Redesigning a nanobody against an ArsR family regulator

The target is an ArsR family transcriptional regulator from Gammaproteobacteria: MIEVQMNKDTATKVFESLSSGIRLDVWRLLVKAGLEGMVAGQLASELDIAPNTLSFHLKAMLHAGLISVEQEGRFLRYRGNIPLMLELIGYLTEECCSGHPEQCLDMRGTANCAPEVLPPLTSCNKEGCSS

The starting nanobody, numbered sequentially along its chain, is: QVQLQESGGGLVQPGGSLRLSCAASGRTDSLFAASWFRQAPGKEREFVAVANLDDGSTFYADSVQGRFTVSRDDAKNTVYLQMNSLKPEDTAVYYCAIDALDDEGEWLQYWGQGTQVTVSS

Here is the predicted structure of the unmutated complex.
């Protein structure tokens, strides 16, 4: 099926889900784990969080679409939905700086992150552009 | 080690109510969370509700918030999903899932067989 389209409703659900220190920690661990993800027990151990508390948070993140789960026998493997997060970043920064892409170049230079994770620099100040 | 039996599904008219049950048997001394999921034909399984079995806290999917309620009867090791104000889009197979720790502290999840809920006029 077509990739999830980022819109205000989806973005709001993501922000509501990430408005928790625990859920942010889960997200960051799953990003570090990459495509492999982490088994639920590994997450609980790494975060030093009671499993019942973590289960609650994982379900909220599943609902927001931030993570996925795969059943491996009776174990659960969680993965971060990295494409969704990248689309959120694109949504938040689209049409940056009133169509002055040179300003975005300067700001990207001050970001402390790898360029590969930043949205492409596209100057889209005309109707009909796709991002 | 843990067996789950779901029941209570069926056919109901829009606006009606159903109560699903999920009875746990076997080694039930280390259960810590109970969840309900559902799967409509041609769709992926989706989260419905979760209850913390220690403190009773609950969380619901937006689509069911205010209409569905999770409760439990610890004496019977049974978790319920009360579904009110049912809509055609609630039609799905509903699954109970129980999280438990084994003797070595491993987090395991057990699933029921599913029970069909059909909301149709």
């Amino acid at each position: 099926m077509i990739e999830v389209q980022m819109n205000k409703d989806t973005a709001t659900k993501v922000f509501e889900s990430l408005s928790s220190g625990i859920r942010l920690d889960v997200w960051r661990l799953l990003v570090k784990a990459g495509l492999e993800g982490m088994v639920a027990g590994q997450l609980a151990s790494e975060l030093d969080i009671a499993p019942n508390t973590l289960s609650f948070h994982l379900k909220a993140m599943l609902h927001a679409g931030l993570i996925s789960v795969e059943q491996e026998g009776r174990f659960l493997r969680y993965r971060g939905n990295i494409p969704l997060m990248l689309e959120l970043i694109g949504y938040l920064t689209e049409e940056c700086c009133s169509g002055h892409p040179e300003q975005c170049l300067d700001m990207r230079g001050t970001a402390n992150c790898a360029p590969e994770v930043l949205p492409p620099l596209t100057s889209c100040n005309k109707e009909g552009c796709s991002s | 080690q843990v067996q789950l039996q779901e029941s209570g599904g069926g056919l109901v008219q829009p606006g009606g109510s159903l109560r699903l049950s999920c009875a746990a048997s076997g080694r039930t001394d280390s259960l810590f969370a109970a969840s309900w999921f559902r799967q409509a034909p041609g769709k992926e399984r989706e989260f419905v509700a979760v209850a913390n079995l220690d403190d009773g806290s609950t969380f619901y999917a937006d689509s069911v918030q205010g209409r569905f309620t999770v409760s439990r009867d610890d004496a019977k090791n049974t978790v319920y999903l009360q579904m009110n104000s049912l809509k055609p889009e609630d039609t799905a197979v509903y699954y109970c899932a129980i999280d438990a720790l084994d003797d070595e502290g491993e987090w395991l999840q057990y699933w029921g067989q599913g029970t069909q809920v059909t909301v149709s006029s």

All structures and outcomes here are computed predictions, not experimental measurements.

The first design has tyrosine in place of Glu106, a CDR3 residue lying against the target's Phe75. Predicted binding is weaker. The model cannot place this nanobody with confidence, so there are no reliable contacts to explain why.

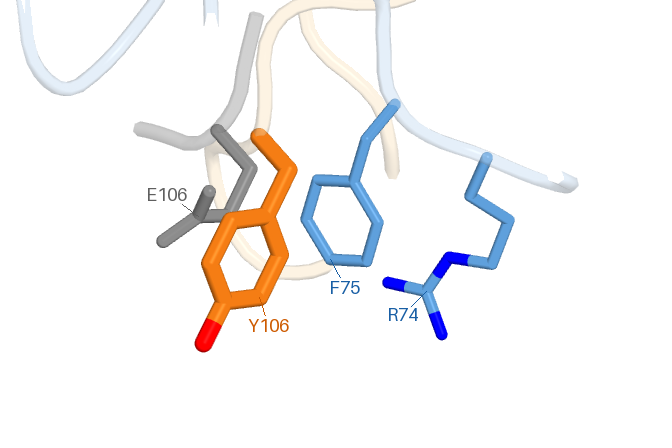
Tyrosine in place of Glu106 near target Arg74 and Phe75, with the old side chain gray, the new one orange and target residues blue. The close-ups each come from a single predicted structure, whose polar contacts are dashed; the description keeps to bonds found in a majority of the models.

Next come leucine in place of Phe32, which rests on target Pro51 and Asn52 from CDR1, and glutamate in place of Gln109, which touches target Leu76 from CDR3 and pairs backbones with Arg74. Predicted binding is much stronger, and both changes are carried forward. Leu32 keeps the old contacts, reaches Ser55 and makes a backbone hydrogen bond to target Asn52. Glu109 trades the Arg74 bond for a salt bridge with Lys59. Better fit and charge pairing could each contribute.

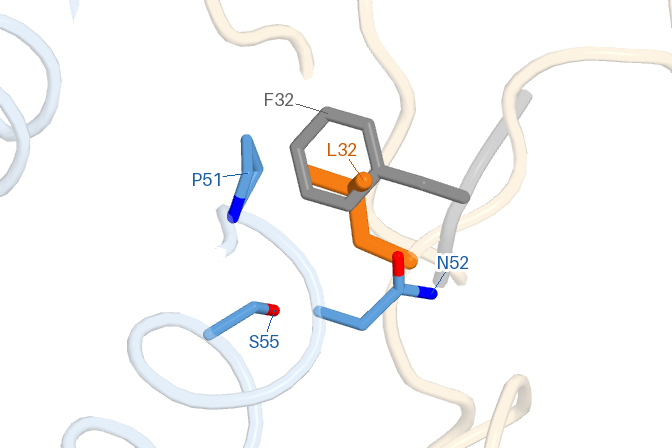
Leucine in place of Phe32, with target Pro51, Asn52 and Ser55.

In CDR2, one design combines isoleucine in place of Leu53, which grazes target Asn52, with asparagine in place of Asp54, which lies against it. The pair is predicted to be very damaging. Both positions touch the target much as before, so their contacts do not explain the loss.

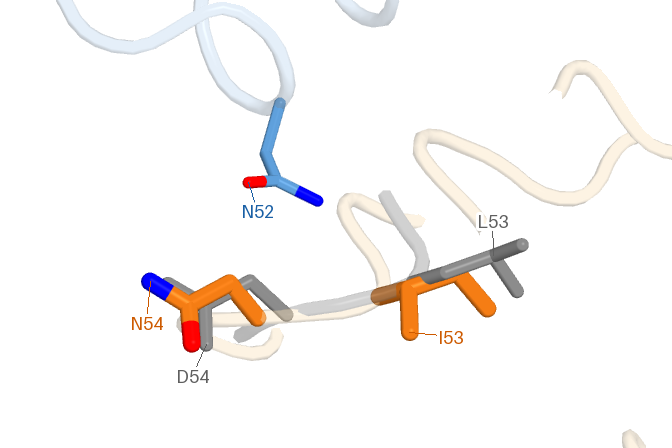
Isoleucine in place of Leu53 and asparagine in place of Asp54, with target Asn52.

Tyrosine in place of Asp54 then alters that same contact with target Asn52 on its own. This is expected to hurt badly. The ring hardly reaches Asn52, and the nanobody's Leu32 loses Ser55. The aspartate's charge or compact shape may matter here.

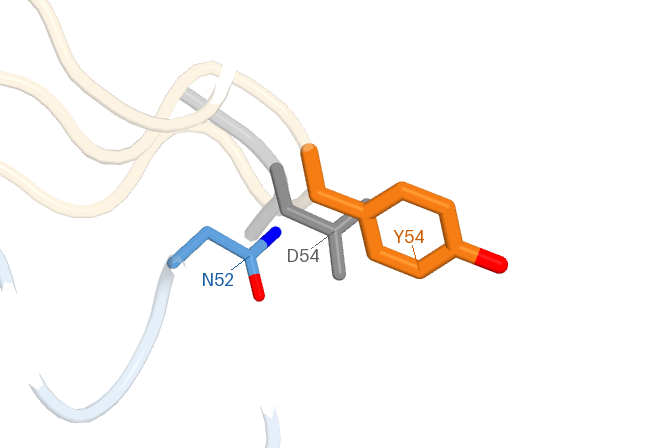
Tyrosine in place of Asp54, with target Asn52.

Asp99 in CDR3 hydrogen-bonds to target Ser55 and forms a salt bridge with Lys59. With asparagine in place of Asp99, predicted binding is weaker. Asn99 only brushes Ser55, Lys59 and Leu76, and both polar interactions are gone. Since the two side chains are nearly the same size, the missing charge is the likely cause.

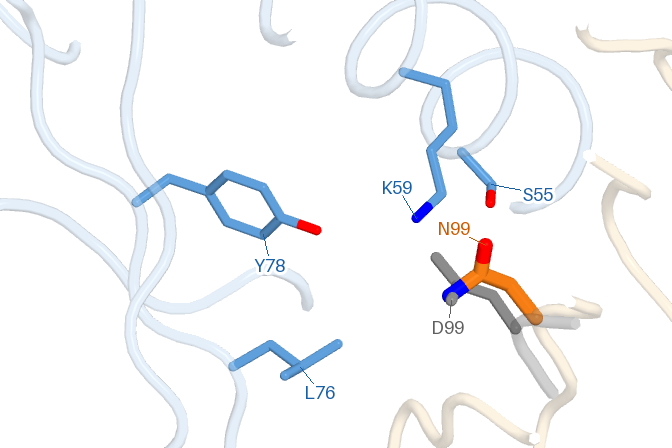
Asparagine in place of Asp99, with target Ser55, Lys59, Leu76 and Tyr78.

The nanobody's own Asn52, in CDR2, sits against target Asn52 and Phe56. Serine in place of Asn52 is predicted to be harmful. It keeps Phe56 but no longer reaches target Asn52, which also loses its hydrogen bond with Leu32. Serine is probably too short to support this patch.

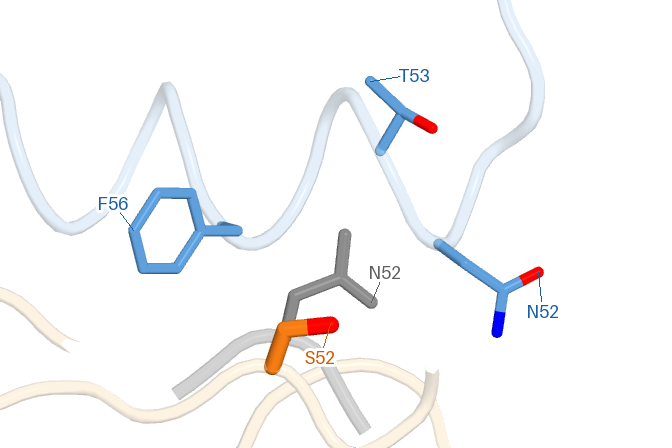
Serine in place of the nanobody's Asn52, with target Asn52, Thr53 and Phe56.

Another design has tryptophan in place of Glu106, which now contacts target Arg74 and Phe75. The change is predicted to be advantageous and joins the best design so far. Trp106 lies against Arg74, while the neighboring Trp107 gains backbone hydrogen bonds to Gln71 and Arg74, and Glu109 gains one to Gln71. The indole may seat CDR3 better. Aromatic character alone is an unlikely explanation, given the tyrosine result, although that came before Leu32 and Glu109.

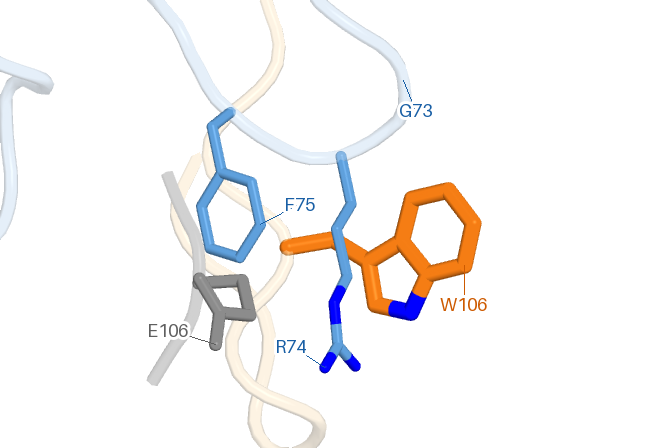
Tryptophan in place of Glu106, with target Gly73, Arg74 and Phe75.

Three changes then come together: leucine in place of Phe59 in CDR2, which covers target Phe56, Ala60 and His63; tyrosine in place of Leu101 in CDR3, which touches Pro51; and arginine in place of Glu109, the partner of Lys59. Predicted binding is far weaker. No dependable pose emerges. Arginine facing lysine could be repulsive, but no change can be singled out.

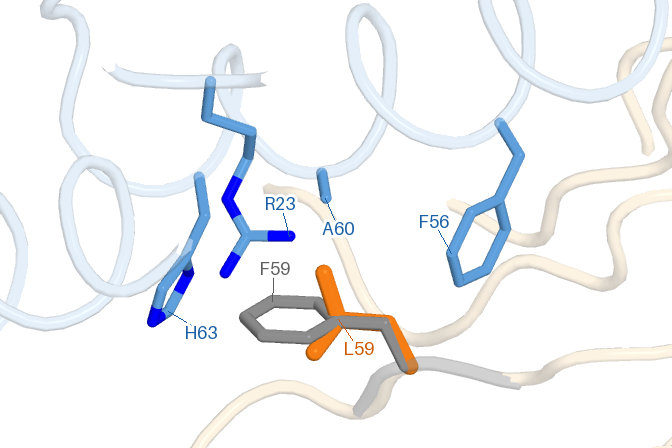
Leucine in place of Phe59, laid onto the earlier design's pose, with target Arg23, Phe56, Ala60 and His63.

Threonine in place of the nanobody's Asn52 and tyrosine in place of Leu53, both beside target Asn52, are combined with asparagine in place of Asp99, the partner of Ser55 and Lys59. The set is predicted to be severely damaging, and its position on the target is uncertain. Asn99 was unfavorable alone, so it probably accounts for some of this.

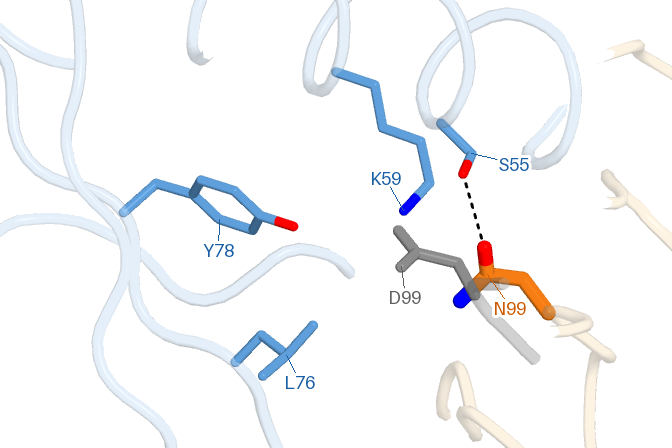
Asparagine in place of Asp99, with target Ser55, Lys59, Leu76 and Tyr78.

Lysine in place of Asp54 reverses the charge next to target Asn52. Predicted binding becomes much weaker. Lys54 still touches Asn52, while over in CDR3 Trp107 loses Ala44 and its bond to Gln71. Every replacement at position 54 so far removes a negative charge, which may be the common cause, though the aspartate shows no salt bridge to the target.

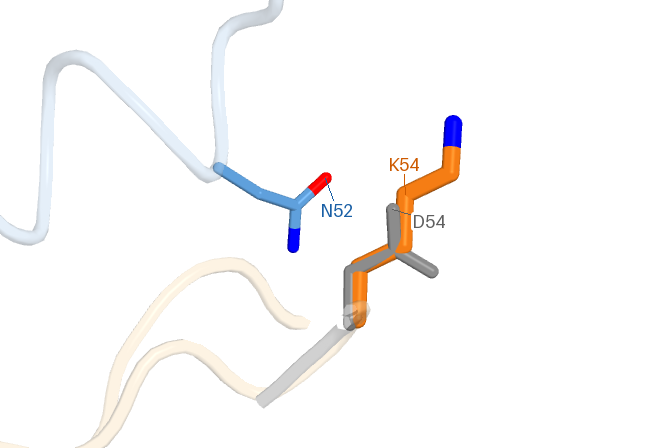
Lysine in place of Asp54, with target Asn52.

Leu32 fits against target Pro51, Asn52 and Ser55. Tyrosine in place of Leu32 is expected to hurt considerably. It retains Pro51 and Asn52, including the backbone bond, but gives up Ser55, and the nanobody's Leu101 comes off Pro51. The starting phenylalanine also missed Ser55, suggesting that a ring fits this spot less well than leucine.

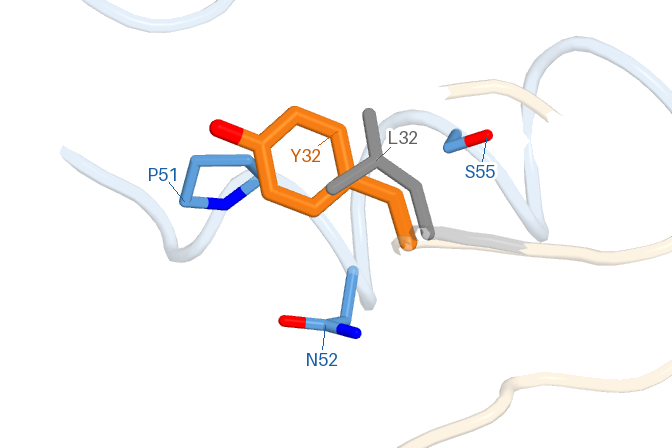
Tyrosine in place of Leu32, with target Pro51, Asn52 and Ser55.

The following design has asparagine in place of Ala33, a CDR1 residue touching target Ser55; tyrosine in place of Asp54, beside target Asn52; and glutamine in place of Glu109, which engages Lys59, Gln71 and Leu76. Predicted binding is far weaker, and the model settles on no convincing pose. Tyr54 was already costly alone and glutamine cannot form a salt bridge, so little can be said about Asn33.

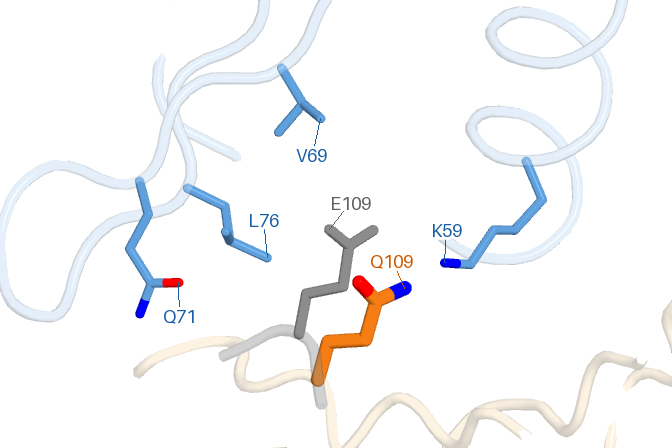
Glutamine in place of Glu109, with target Lys59, Val69, Gln71 and Leu76.

Serine in place of Ala33, against target Ser55, comes with leucine in place of Ala51, a CDR2 residue skimming Phe56, and phenylalanine in place of Leu101, against Pro51. Together they are predicted to be helpful, and all three are kept. Ser33 adds a hydrogen bond to Ser55, Leu51 still only skims Phe56, and Phe101 stays on Pro51. Trp106 picks up Phe75, though Trp107 loses its Gln71 bond. The new hydrogen bond is a plausible contributor, but none of these changes is tested alone.

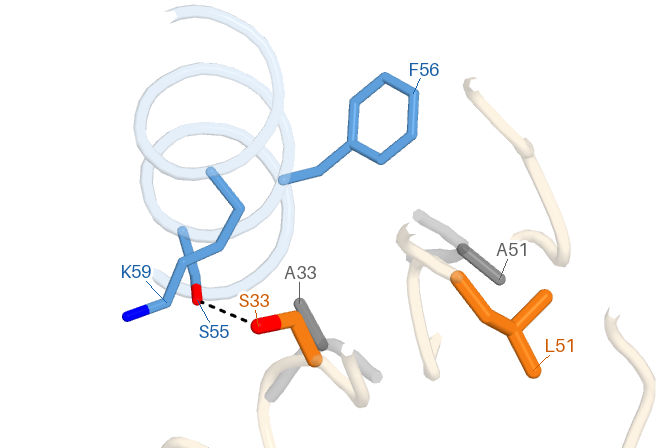
Serine in place of Ala33 and leucine in place of Ala51, with target Ser55, Phe56 and Lys59.

Ser57 in CDR2 leans on target Phe56. Asparagine in place of Ser57 is predicted to be tolerated, without a clear gain, so serine stays. Asn57 makes the same contact, suggesting room for either small polar residue. The nanobody's Val50 loses Ala60, as in several weaker designs, so that contact alone probably decides little.

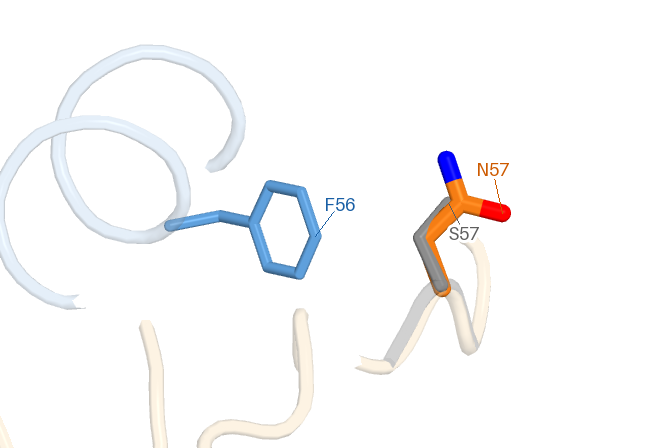
Asparagine in place of Ser57, with target Phe56.

Isoleucine in place of Asp54, beside target Asn52, is paired with proline in place of Trp107, the CDR3 residue spanning target Ala40, Pro51, Leu54 and Ser55. This is predicted to be highly damaging, and no trustworthy pose results. Proline removes a broad packing surface and constrains the backbone, but losing Asp54 could be enough by itself.

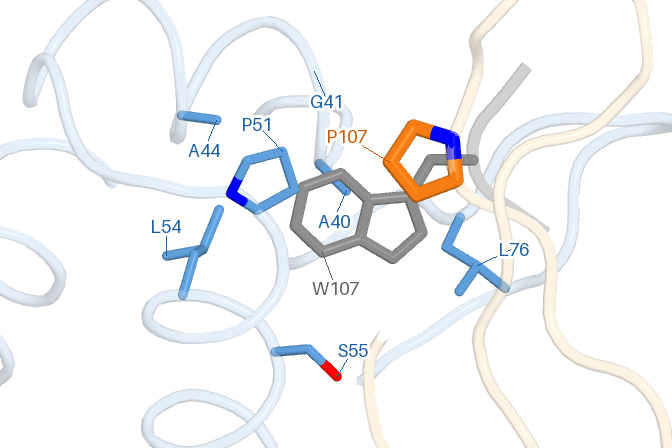
Proline in place of Trp107, with target Ala40, Gly41, Ala44, Pro51, Leu54, Ser55 and Leu76.

Tyrosine in place of Phe59, which contacts target Glu16, Phe56, Ala60 and His63, accompanies threonine in place of Asp99, which bonds to Ser55 and Lys59. Predicted binding is much weaker. Tyr59 keeps those contacts except Glu16, while Thr99 scarcely meets its partners, and framework residues Phe37 and Phe47 lose target Leu62 and Lys59, respectively. The missing charge at 99 is a likely factor, as with asparagine, though tyrosine may add to the cost.

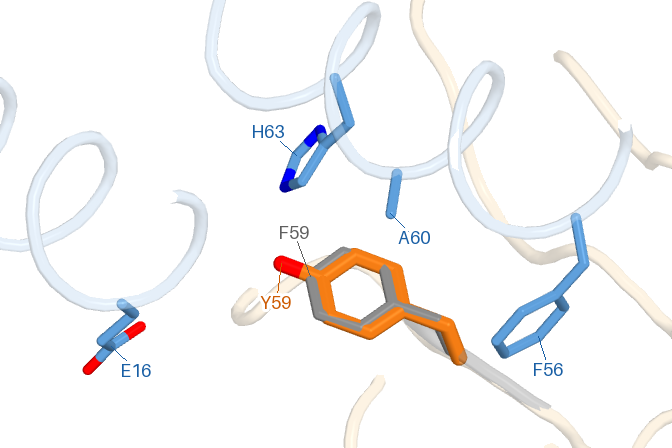
Tyrosine in place of Phe59, with target Glu16, Phe56, Ala60 and His63.

The best design overall carries Leu32, Ser33, Leu51, Phe101, Trp106 and Glu109. Its modelled interface is confident, and its predicted binding is much stronger than at the start.

Its sequence is: QVQLQESGGGLVQPGGSLRLSCAASGRTDSLLSASWFRQAPGKEREFVAVLNLDDGSTFYADSVQGRFTVSRDDAKNTVYLQMNSLKPEDTAVYYCAIDAFDDEGWWLEYWGQGTQVTVSS

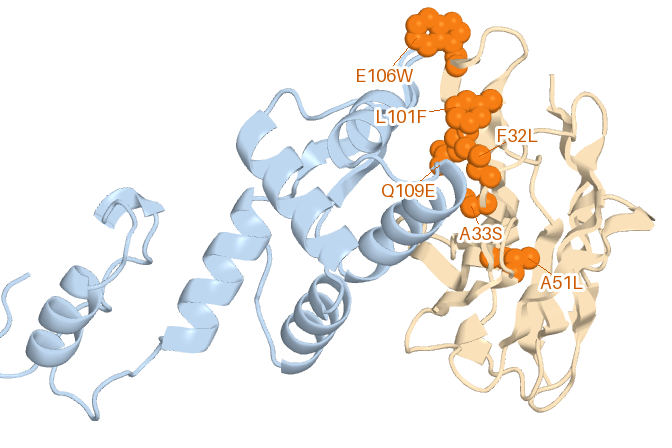
The final complex, with the target pale blue, the nanobody pale orange and the changed side chains as orange spheres.

The predictions favor a binder that covers the target's helical surface from Pro51 to His63 and extends CDR3 to Gln71, Arg74, Phe75 and Leu76. Target Lys59 is best met by acidic side chains, with direct support for Asp99 and support from combined changes for Glu109. Around target Pro51, Asn52 and Ser55, the favored set is leucine at 32, a small residue such as serine at 33, asparagine at 52, aspartate at 54, phenylalanine at 101 and tryptophan at 107. Nonpolar Val50 and Phe59 cover target Phe56 and Ala60, framework Phe47 meets Lys59 and His63, and tryptophan at 106 suits the Arg74 loop. Position 57 accepts serine or asparagine.

The predictions argue against replacing Asp54, neutralizing Asp99, shortening the nanobody's Asn52 to serine, or putting tyrosine at 32 or, on the starting background, 106. Changes to Phe59 and Trp107 fare poorly too, but appear only alongside other changes, so the case for keeping those residues rests largely on their broad modelled contacts.